The surface this nanobody covers, on an acyl carrier protein from Adhaeribacter, centres on a helix and extends into the loops around it. A leucine and a tryptophan form a hydrophobic patch, two asparagines offer hydrogen bonds beside it, and glutamates line the edges.

Target sequence: MRPKKVLLNEKSVYNRIKTEWQISEEFPQLKKMPLKKLGVSALEINWLLNTMEGEYQCNIVENNVSLGMPLEDFVHIIMQANGQ

Starting nanobody: QVQLVESGGGSVQAGGSLRLSCAASGNTSSILVMGWFRQGPGKEREGVASINTDRGNTYYTDSVKGRFTISQDNAKNTIYLQMNSLKPEDTAMYFCAGLARDRRARSGSRGADYWGRGTQVTVSS

Structure prediction before any mutation:
Amino acid sequence: MRPKKVLLNEKSVYNRIKTEWQISEEFPQLKKMPLKKLGVSALEINWLLNTMEGEYQCNIVENNVSLGMPLEDFVHIIMQANGQ
Amino acid sequence: QVQLVESGGGSVQAGGSLRLSCAASGNTSSILVMGWFRQGPGKEREGVASINTDRGNTYYTDSVKGRFTISQDNAKNTIYLQMNSLKPEDTAMYFCAGLARDRRARSGSRGADYWGRGTQVTVSS
């Protein structure tokens, strides 16, 4: 039996990422930034994806994430794993 | 309360291979993700590879995909980095690193909560 969860939407995913990665930059500038320019490590990506997969009961484990991709593409991968 | 100890560094010719090990001790159940950072001469420290200790899923930085493989021992206290097809630009101090399950109160060096002392890898042409 899965726990009750808040439906994932793009805004909530961006807010969670900003919180976990301690990003204070404005939203429009943020979404075009490559992950590596945000200073995000492979470890931090792994942590976030595993945590969100458990919270929202989605499957992101097999996705190939590139540190060169823009943040908006990373968010889209998460949204697609949740059926968005 | 977590100690990370690296081994396996050394010198190798370009095209060669090395295998790094990182043993975790202490409160190892608090670790969710382990992995490797590296810092080359005159460069910023960068995350190279990571593994989720519960699920085993991995992530790599682009420059090492297809050449480096991260893995873990079933005992879950040791991770490995198999480095194949080494290039001179892989020359760096390699640090084992870990992320805690509960990161709320954690702040420290960019990218990780726990750090090893590092092991030197030198790739000569």

Every structure and outcome here comes from computation, with nothing measured in an assay. Residues are numbered sequentially along each chain, not by an antibody scheme. Substitutions are always in the binder, and each variant is compared with the parent, the best design so far, which it replaces only by coming out ahead.

## Variant 1: R101→L

R101, in CDR3, only grazes the target's W47. With leucine there, the variant comes out behind in the prediction. No reliable binding pose emerges, and so faint an original contact does not explain the loss.

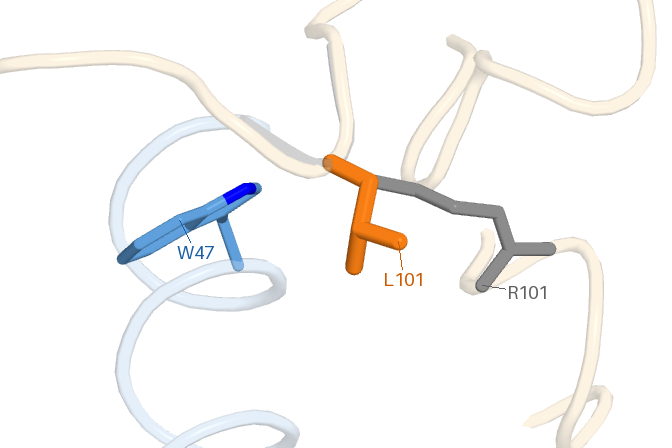
R101→L laid onto the parent's pose, with the old side chain in gray, the new one in orange and target W47 in blue. Only one of the repeated predictions is pictured each time, with dashes for its possible hydrogen bonds; a bond that most other predictions lack is treated as absent in the text.

## Variant 2: R101→F

The same arginine at the edge of target W47 now becomes aromatic. This too falls behind in the prediction, with its placement uncertain. Since both hydrophobic replacements lose ground, arginine's charge or polarity may help support the loop.

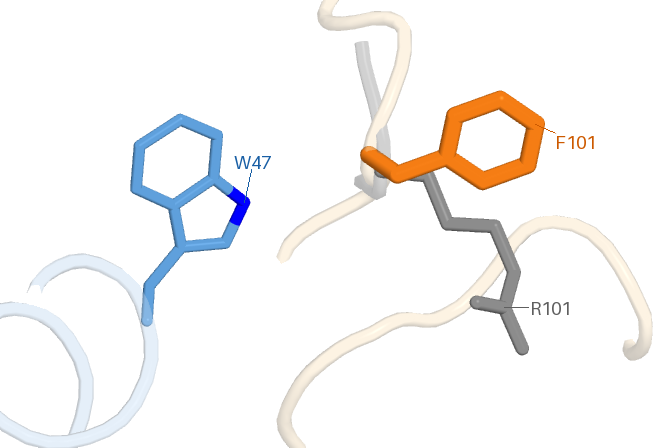
R101→F overlaid on the parent's pose beside target W47.

## Variant 3: T58→S

T58, in CDR2, brushes target N46, and serine removes its methyl group. The prediction comes out about level, so the parent keeps threonine. Serine makes the same light contact, suggesting that the methyl matters little in this setting.

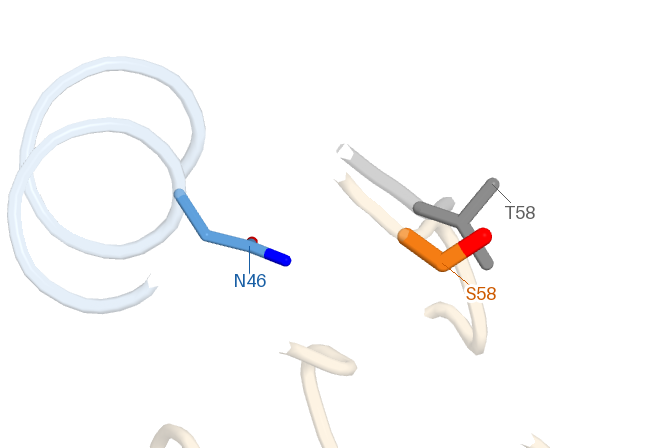
T58→S next to target N46.

## Variant 4: G111→S

G111, in CDR3, lies just within reach of target S41, L43 and E44. Serine leaves the prediction essentially unchanged. It skims S41 and E44, while binder R110 loses its salt bridge to E44, an ion pair that appears dispensable here.

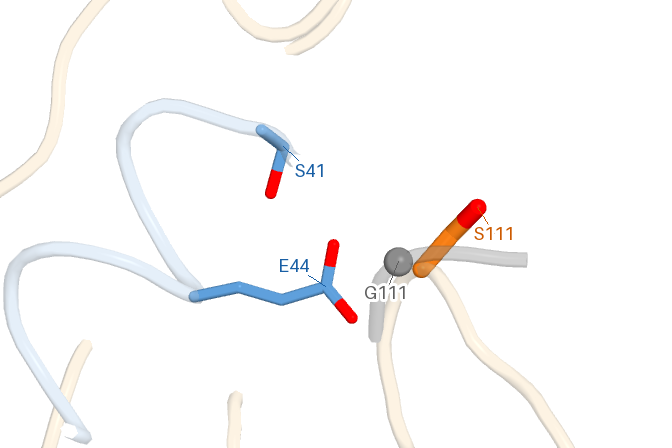
G111→S with target S41 and E44.

## Variant 5: V33→S and R55→G

V33, in CDR1, rests against target L43, N46 and W47, while R55, in CDR2, forms a salt bridge with target E53. The double substitution comes out behind in the prediction and cannot be placed with confidence. Losing hydrophobic packing and losing a charge pair are both plausible causes, but their effects cannot be separated.

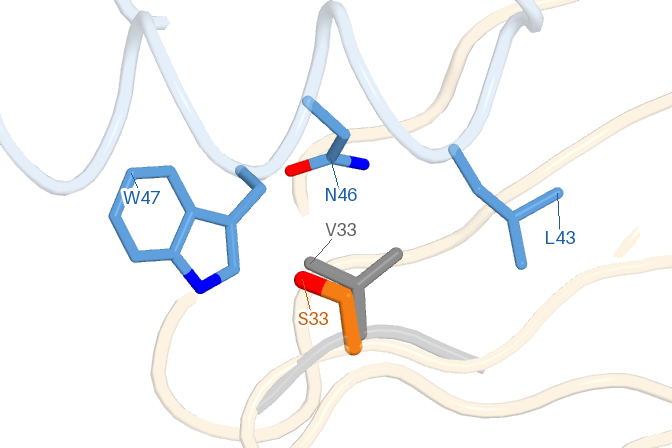
V33→S on the parent's pose, with target L43, N46 and W47.

## Variant 6: G35→R and Y59→F

G35, in CDR1, hardly reaches target L43, whereas Y59, in CDR2, lies across target I45, N46, L49 and V65. The prediction puts this pair behind the parent, with no dependable pose. A bulky, charged arginine may fit poorly beside L43, though this variant alone cannot distinguish that from the loss of tyrosine's hydroxyl.

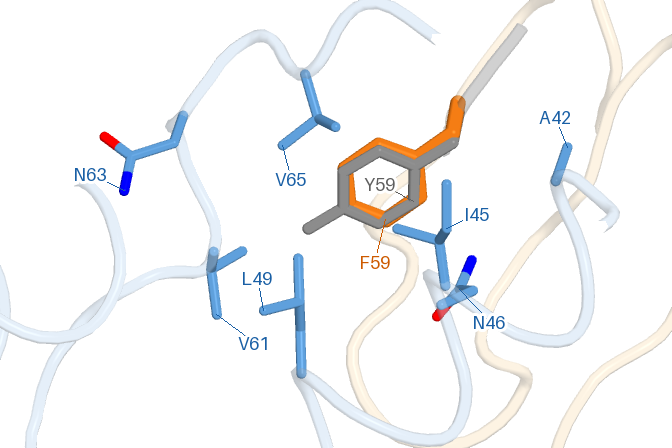
Y59→F on the parent's pose, among target residues including I45, N46, L49 and V65.

## Variant 7: Y59→F and G108→T

The ring against target I45, N46, L49 and V65 again loses its hydroxyl, this time alongside a change at G108, a CDR3 residue with no consistent target contact. The variant comes out ahead in the prediction, and both substitutions carry forward.

F59 sits against target A42, I45 and V65, binder S50 gains packing with target N46, and T108 finds no lasting partner. The ring may settle differently, or threonine may restrain CDR3, so neither takes sole credit. Because phenylalanine is tolerated here, G35→R is the likelier problem in variant 6.

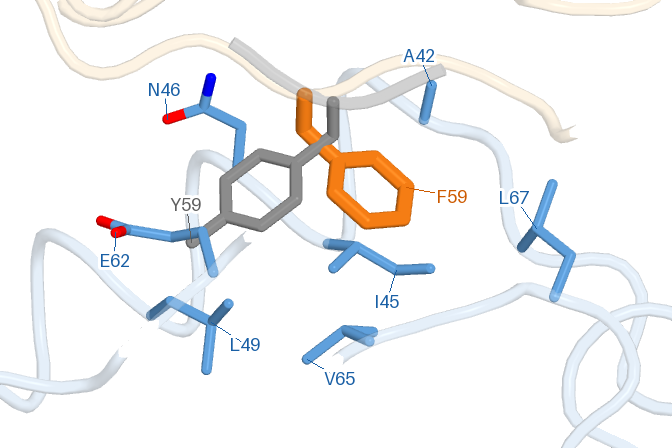
Y59→F among target residues including A42, I45 and V65.

## Variant 8: N52→R

N52, in CDR2, lies against target N50 and hydrogen-bonds to it. Arginine lands far behind in the prediction, and the complex has no trustworthy pose. A short amide can both donate and accept hydrogen bonds at close range, an arrangement the much longer arginine probably cannot reproduce.

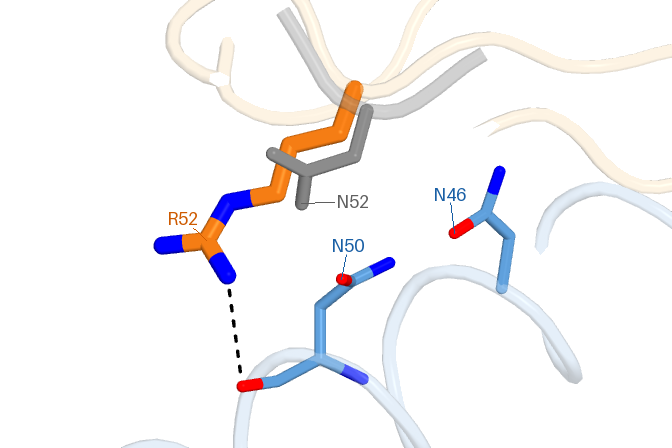
N52→R with target N46 and N50.

## Variant 9: R106→K

R106, in CDR3, makes glancing contact with target E20 and Q22. Lysine comes out roughly even with the parent and is not kept. It has no stable target contact, and binder L99 loses its packing against target E44. These peripheral contacts seem to count for little.

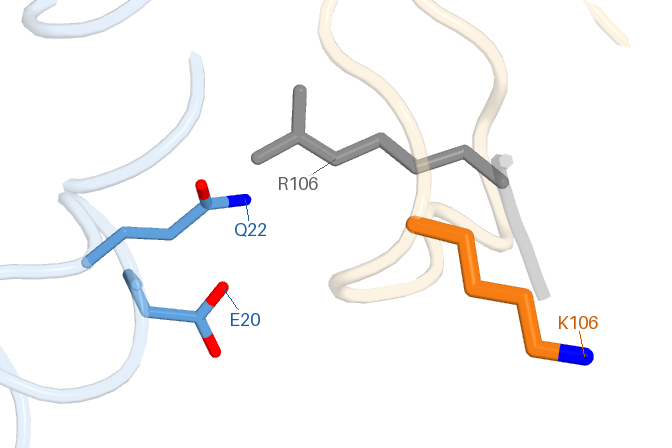
R106→K with target E20 and Q22.

## Variant 10: N57→K

N57, in CDR2, hydrogen-bonds through its backbone to target N46, and both touches and hydrogen-bonds to target E62. Lysine moves the design ahead in the prediction and joins the parent.

K57 keeps the backbone bond and still leans on E62. In place of the hydrogen bond to E62, it forms a salt bridge with target E53 and a hydrogen bond with target N59. Binder L32 also gains contact with target N50. Lysine's reach and positive charge likely suit this acidic edge.

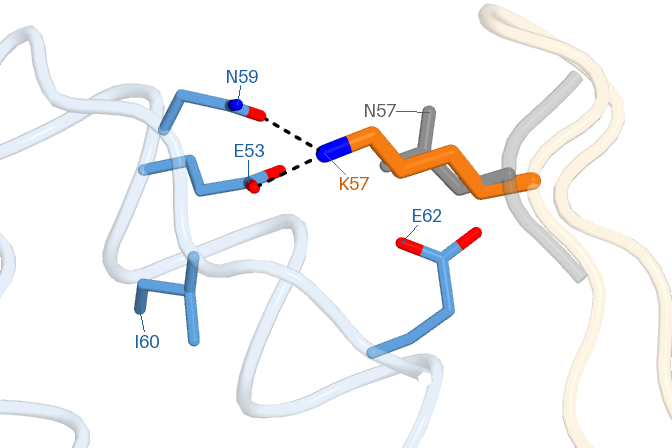
N57→K with target E53, N59, I60 and E62.

## Variant 11: S50→R

S50, in CDR2, nestles against target L43 and hydrogen-bonds to target N46 and the backbone of target A42. In the prediction, arginine comes out far behind. No convincing pose is found, probably because a site this close to the helix has no room for a long, charged side chain.

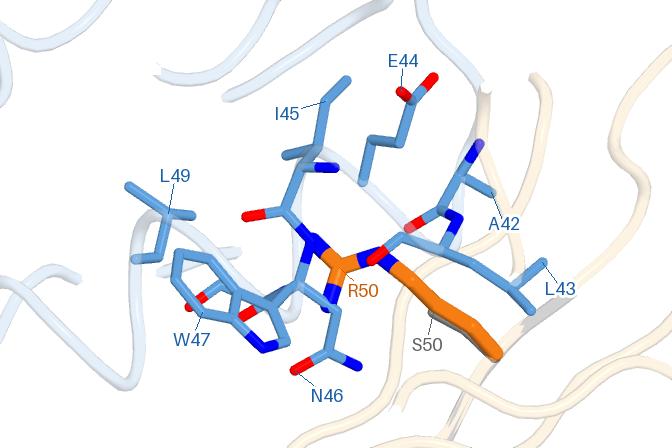
S50→R on the parent's pose, with target residues including A42, L43 and N46.

## Variant 12: L99→F and R101→V

In CDR3, L99 presses against target L43, E44 and W47, while R101 just reaches W47. Together the substitutions put the variant far behind in the prediction.

Both new residues keep the old partners. Binder D62 gains a hydrogen bond to the backbone of target L67, and binder L32 loses contact with target N50. These small shifts do not explain so large a drop. The result fits the earlier losses at position 101, but the larger ring at 99 could also contribute.

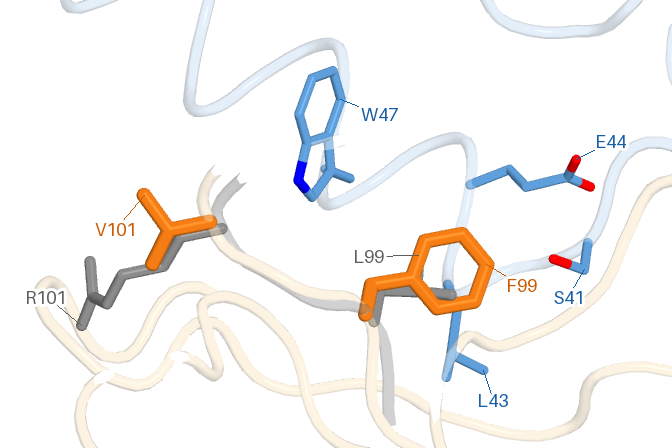
L99→F and R101→V with target S41, L43, E44 and W47.

## Variant 13: R103→L

R103, in CDR3, lies against target W47. The prediction shows little difference with leucine, so arginine stays. L103 also meets W47, and binder E46 gains a salt bridge with target K36. Leucine can presumably supply much the same packing surface as arginine does here.

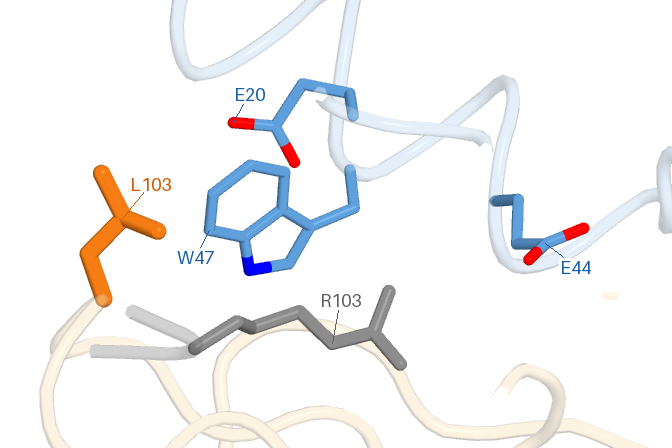
R103→L with target E20, E44 and W47.

## Variant 14: S50→L

The serine that touches target L43 and hydrogen-bonds to A42 and N46 now gives way to a nonpolar residue. Leucine comes out far behind in the prediction, leaving the pose unresolved. Charged and uncharged replacements both fare badly, which points to a need for small size, the hydroxyl, or both.

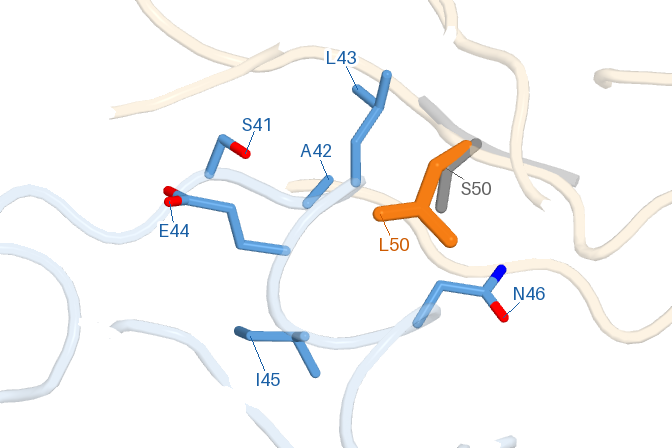
S50→L on the parent's pose, with target S41 through N46.

## Variant 15: S109→G

S109, in CDR3, has only a faint contact with target Q22. Glycine roughly ties with the parent and is not carried forward. The faint contact persists, while binder N52 gains packing with target N46 and loses its hydrogen bond to target N50. The serine side chain seems to add little.

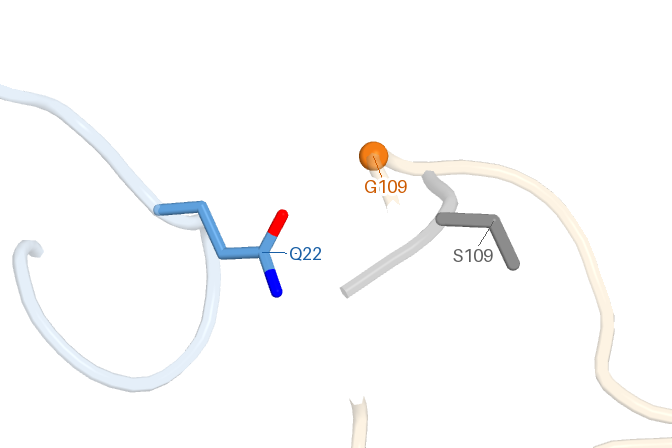
S109→G near target Q22.

## Variant 16: G111→E

In the current parent, G111 lightly brushes target E44. Glutamate comes out neither ahead nor behind in the prediction, and glycine remains. E111 likewise hardly meets E44, and binder L99 loses its packing there. The two negative charges may stay far enough apart to avoid much repulsion.

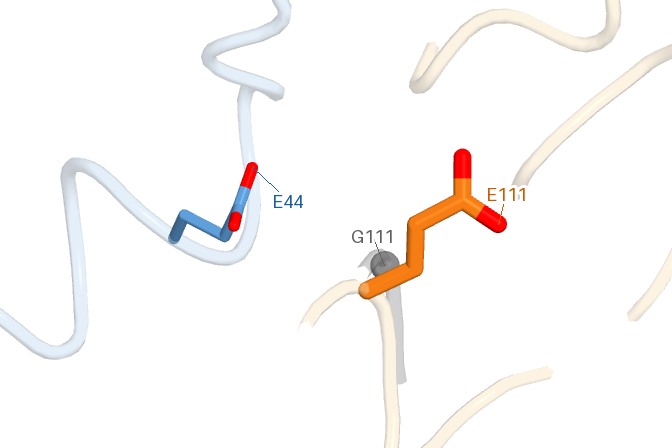
G111→E near target E44.

## Variant 17: T58→S

This substitution returns in a parent carrying K57, F59 and T108, where T58 grazes target N46 and E62. This time serine comes out ahead in the prediction and is kept.

Its own contacts stay slight, but others shift. Binder S50 gains packing with target A42, binder N52 does so with target N46, and binder D54 gains a hydrogen bond to target N50, which binder L32 no longer rests against. With both neighbours changed since variant 3, removing the methyl may let CDR2 settle more closely on the helix. A neutral substitution can be worth retesting once its surroundings change.

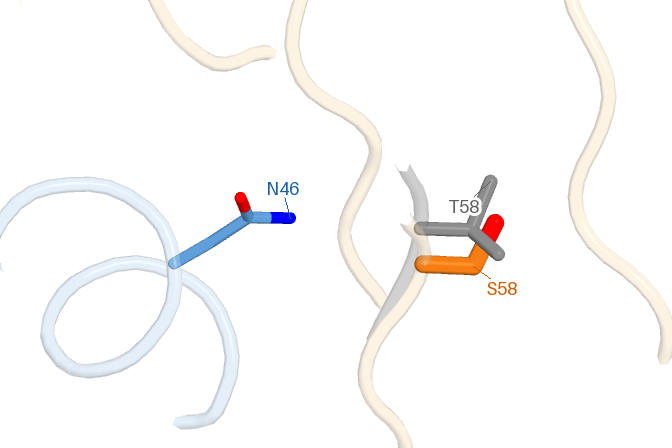
T58→S beside target N46.

## Variant 18: D54→E

D54, in CDR2, sits against target N50 and hydrogen-bonds to it. Lengthening it to glutamate leaves the variant behind in the prediction. E54 loses the bond and scarcely touches N50. The charge is the same, so the extra methylene probably carries the carboxylate out of position.

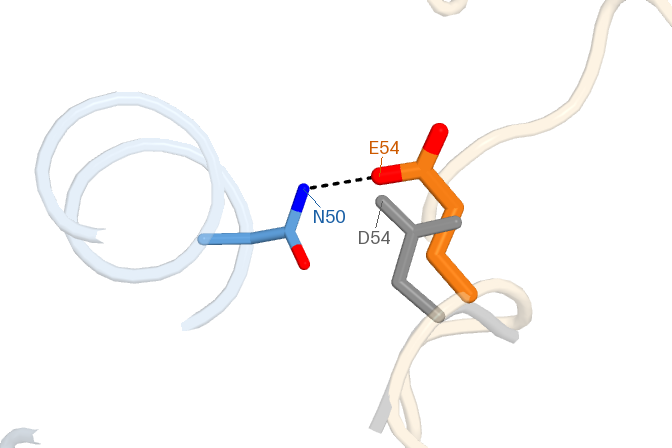
D54→E beside target N50.

## Variant 19: F59→Y

F59 now covers target I45, N46, L49, E62 and V65, and this substitution restores the starting tyrosine. The variant comes out ahead in the prediction and becomes the parent.

Y59 keeps the same partners, while the backbone of binder S58 gains a hydrogen bond to target E62. No bond from tyrosine's hydroxyl to the target appears, so it may help indirectly by adjusting the ring and nearby backbone. Tested alone in this setting, tyrosine is favored, a reason not to assume that phenylalanine drove the gain in variant 7.

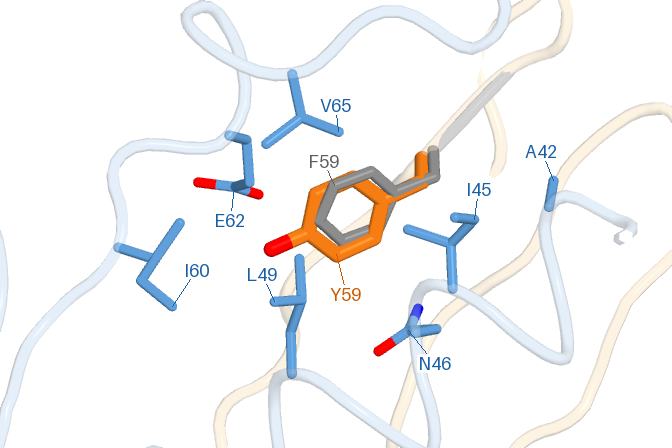
F59→Y among target residues including I45, N46, L49, E62 and V65.

## The resulting design

Variant 19 is the best design overall. It carries N57→K, T58→S and G108→T, comes out far ahead of the starting nanobody in the prediction, and has a confidently modelled interface.

Final sequence: QVQLVESGGGSVQAGGSLRLSCAASGNTSSILVMGWFRQGPGKEREGVASINTDRGKSYYTDSVKGRFTISQDNAKNTIYLQMNSLKPEDTAMYFCAGLARDRRARSTSRGADYWGRGTQVTVSS

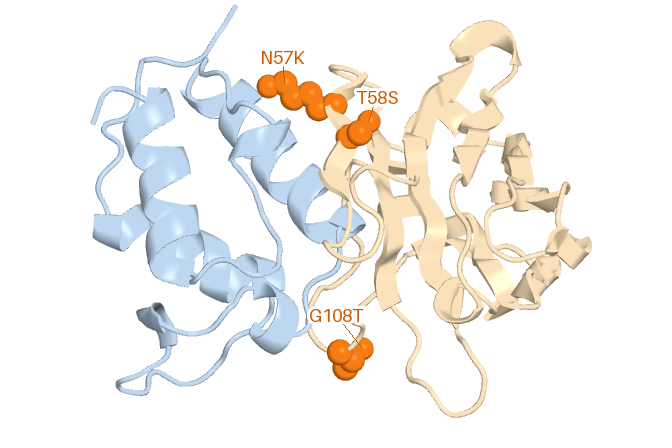
The whole final complex, with the target in pale blue, the binder in pale orange and the side chains that differ from the start as orange spheres.

The predictions favor a binder that covers target L43 and W47 with nonpolar surface, supplied here by L32, V33, F37, L99 and R103, with leucine serving about as well at 103. Along the target's A42, N46 and N50, they favor short, polar CDR2 side chains: S50, N52 and D54. The acidic edge around target E53 suits the long, positive R55 and K57. Beside K57, serine is preferred at 58, and tyrosine at 59 to cover target I45, L49 and V65.

Binder positions 106, 109 and 111 tolerate the substitutions tried without benefit, and the separate contribution of T108 is unknown. The predictions argue most clearly against bulk at binder position 50, longer side chains at 52 and 54, and hydrophobic replacements for R101. V33→S, R55→G, G35→R and L99→F also call for caution, although each is tested only as part of a pair.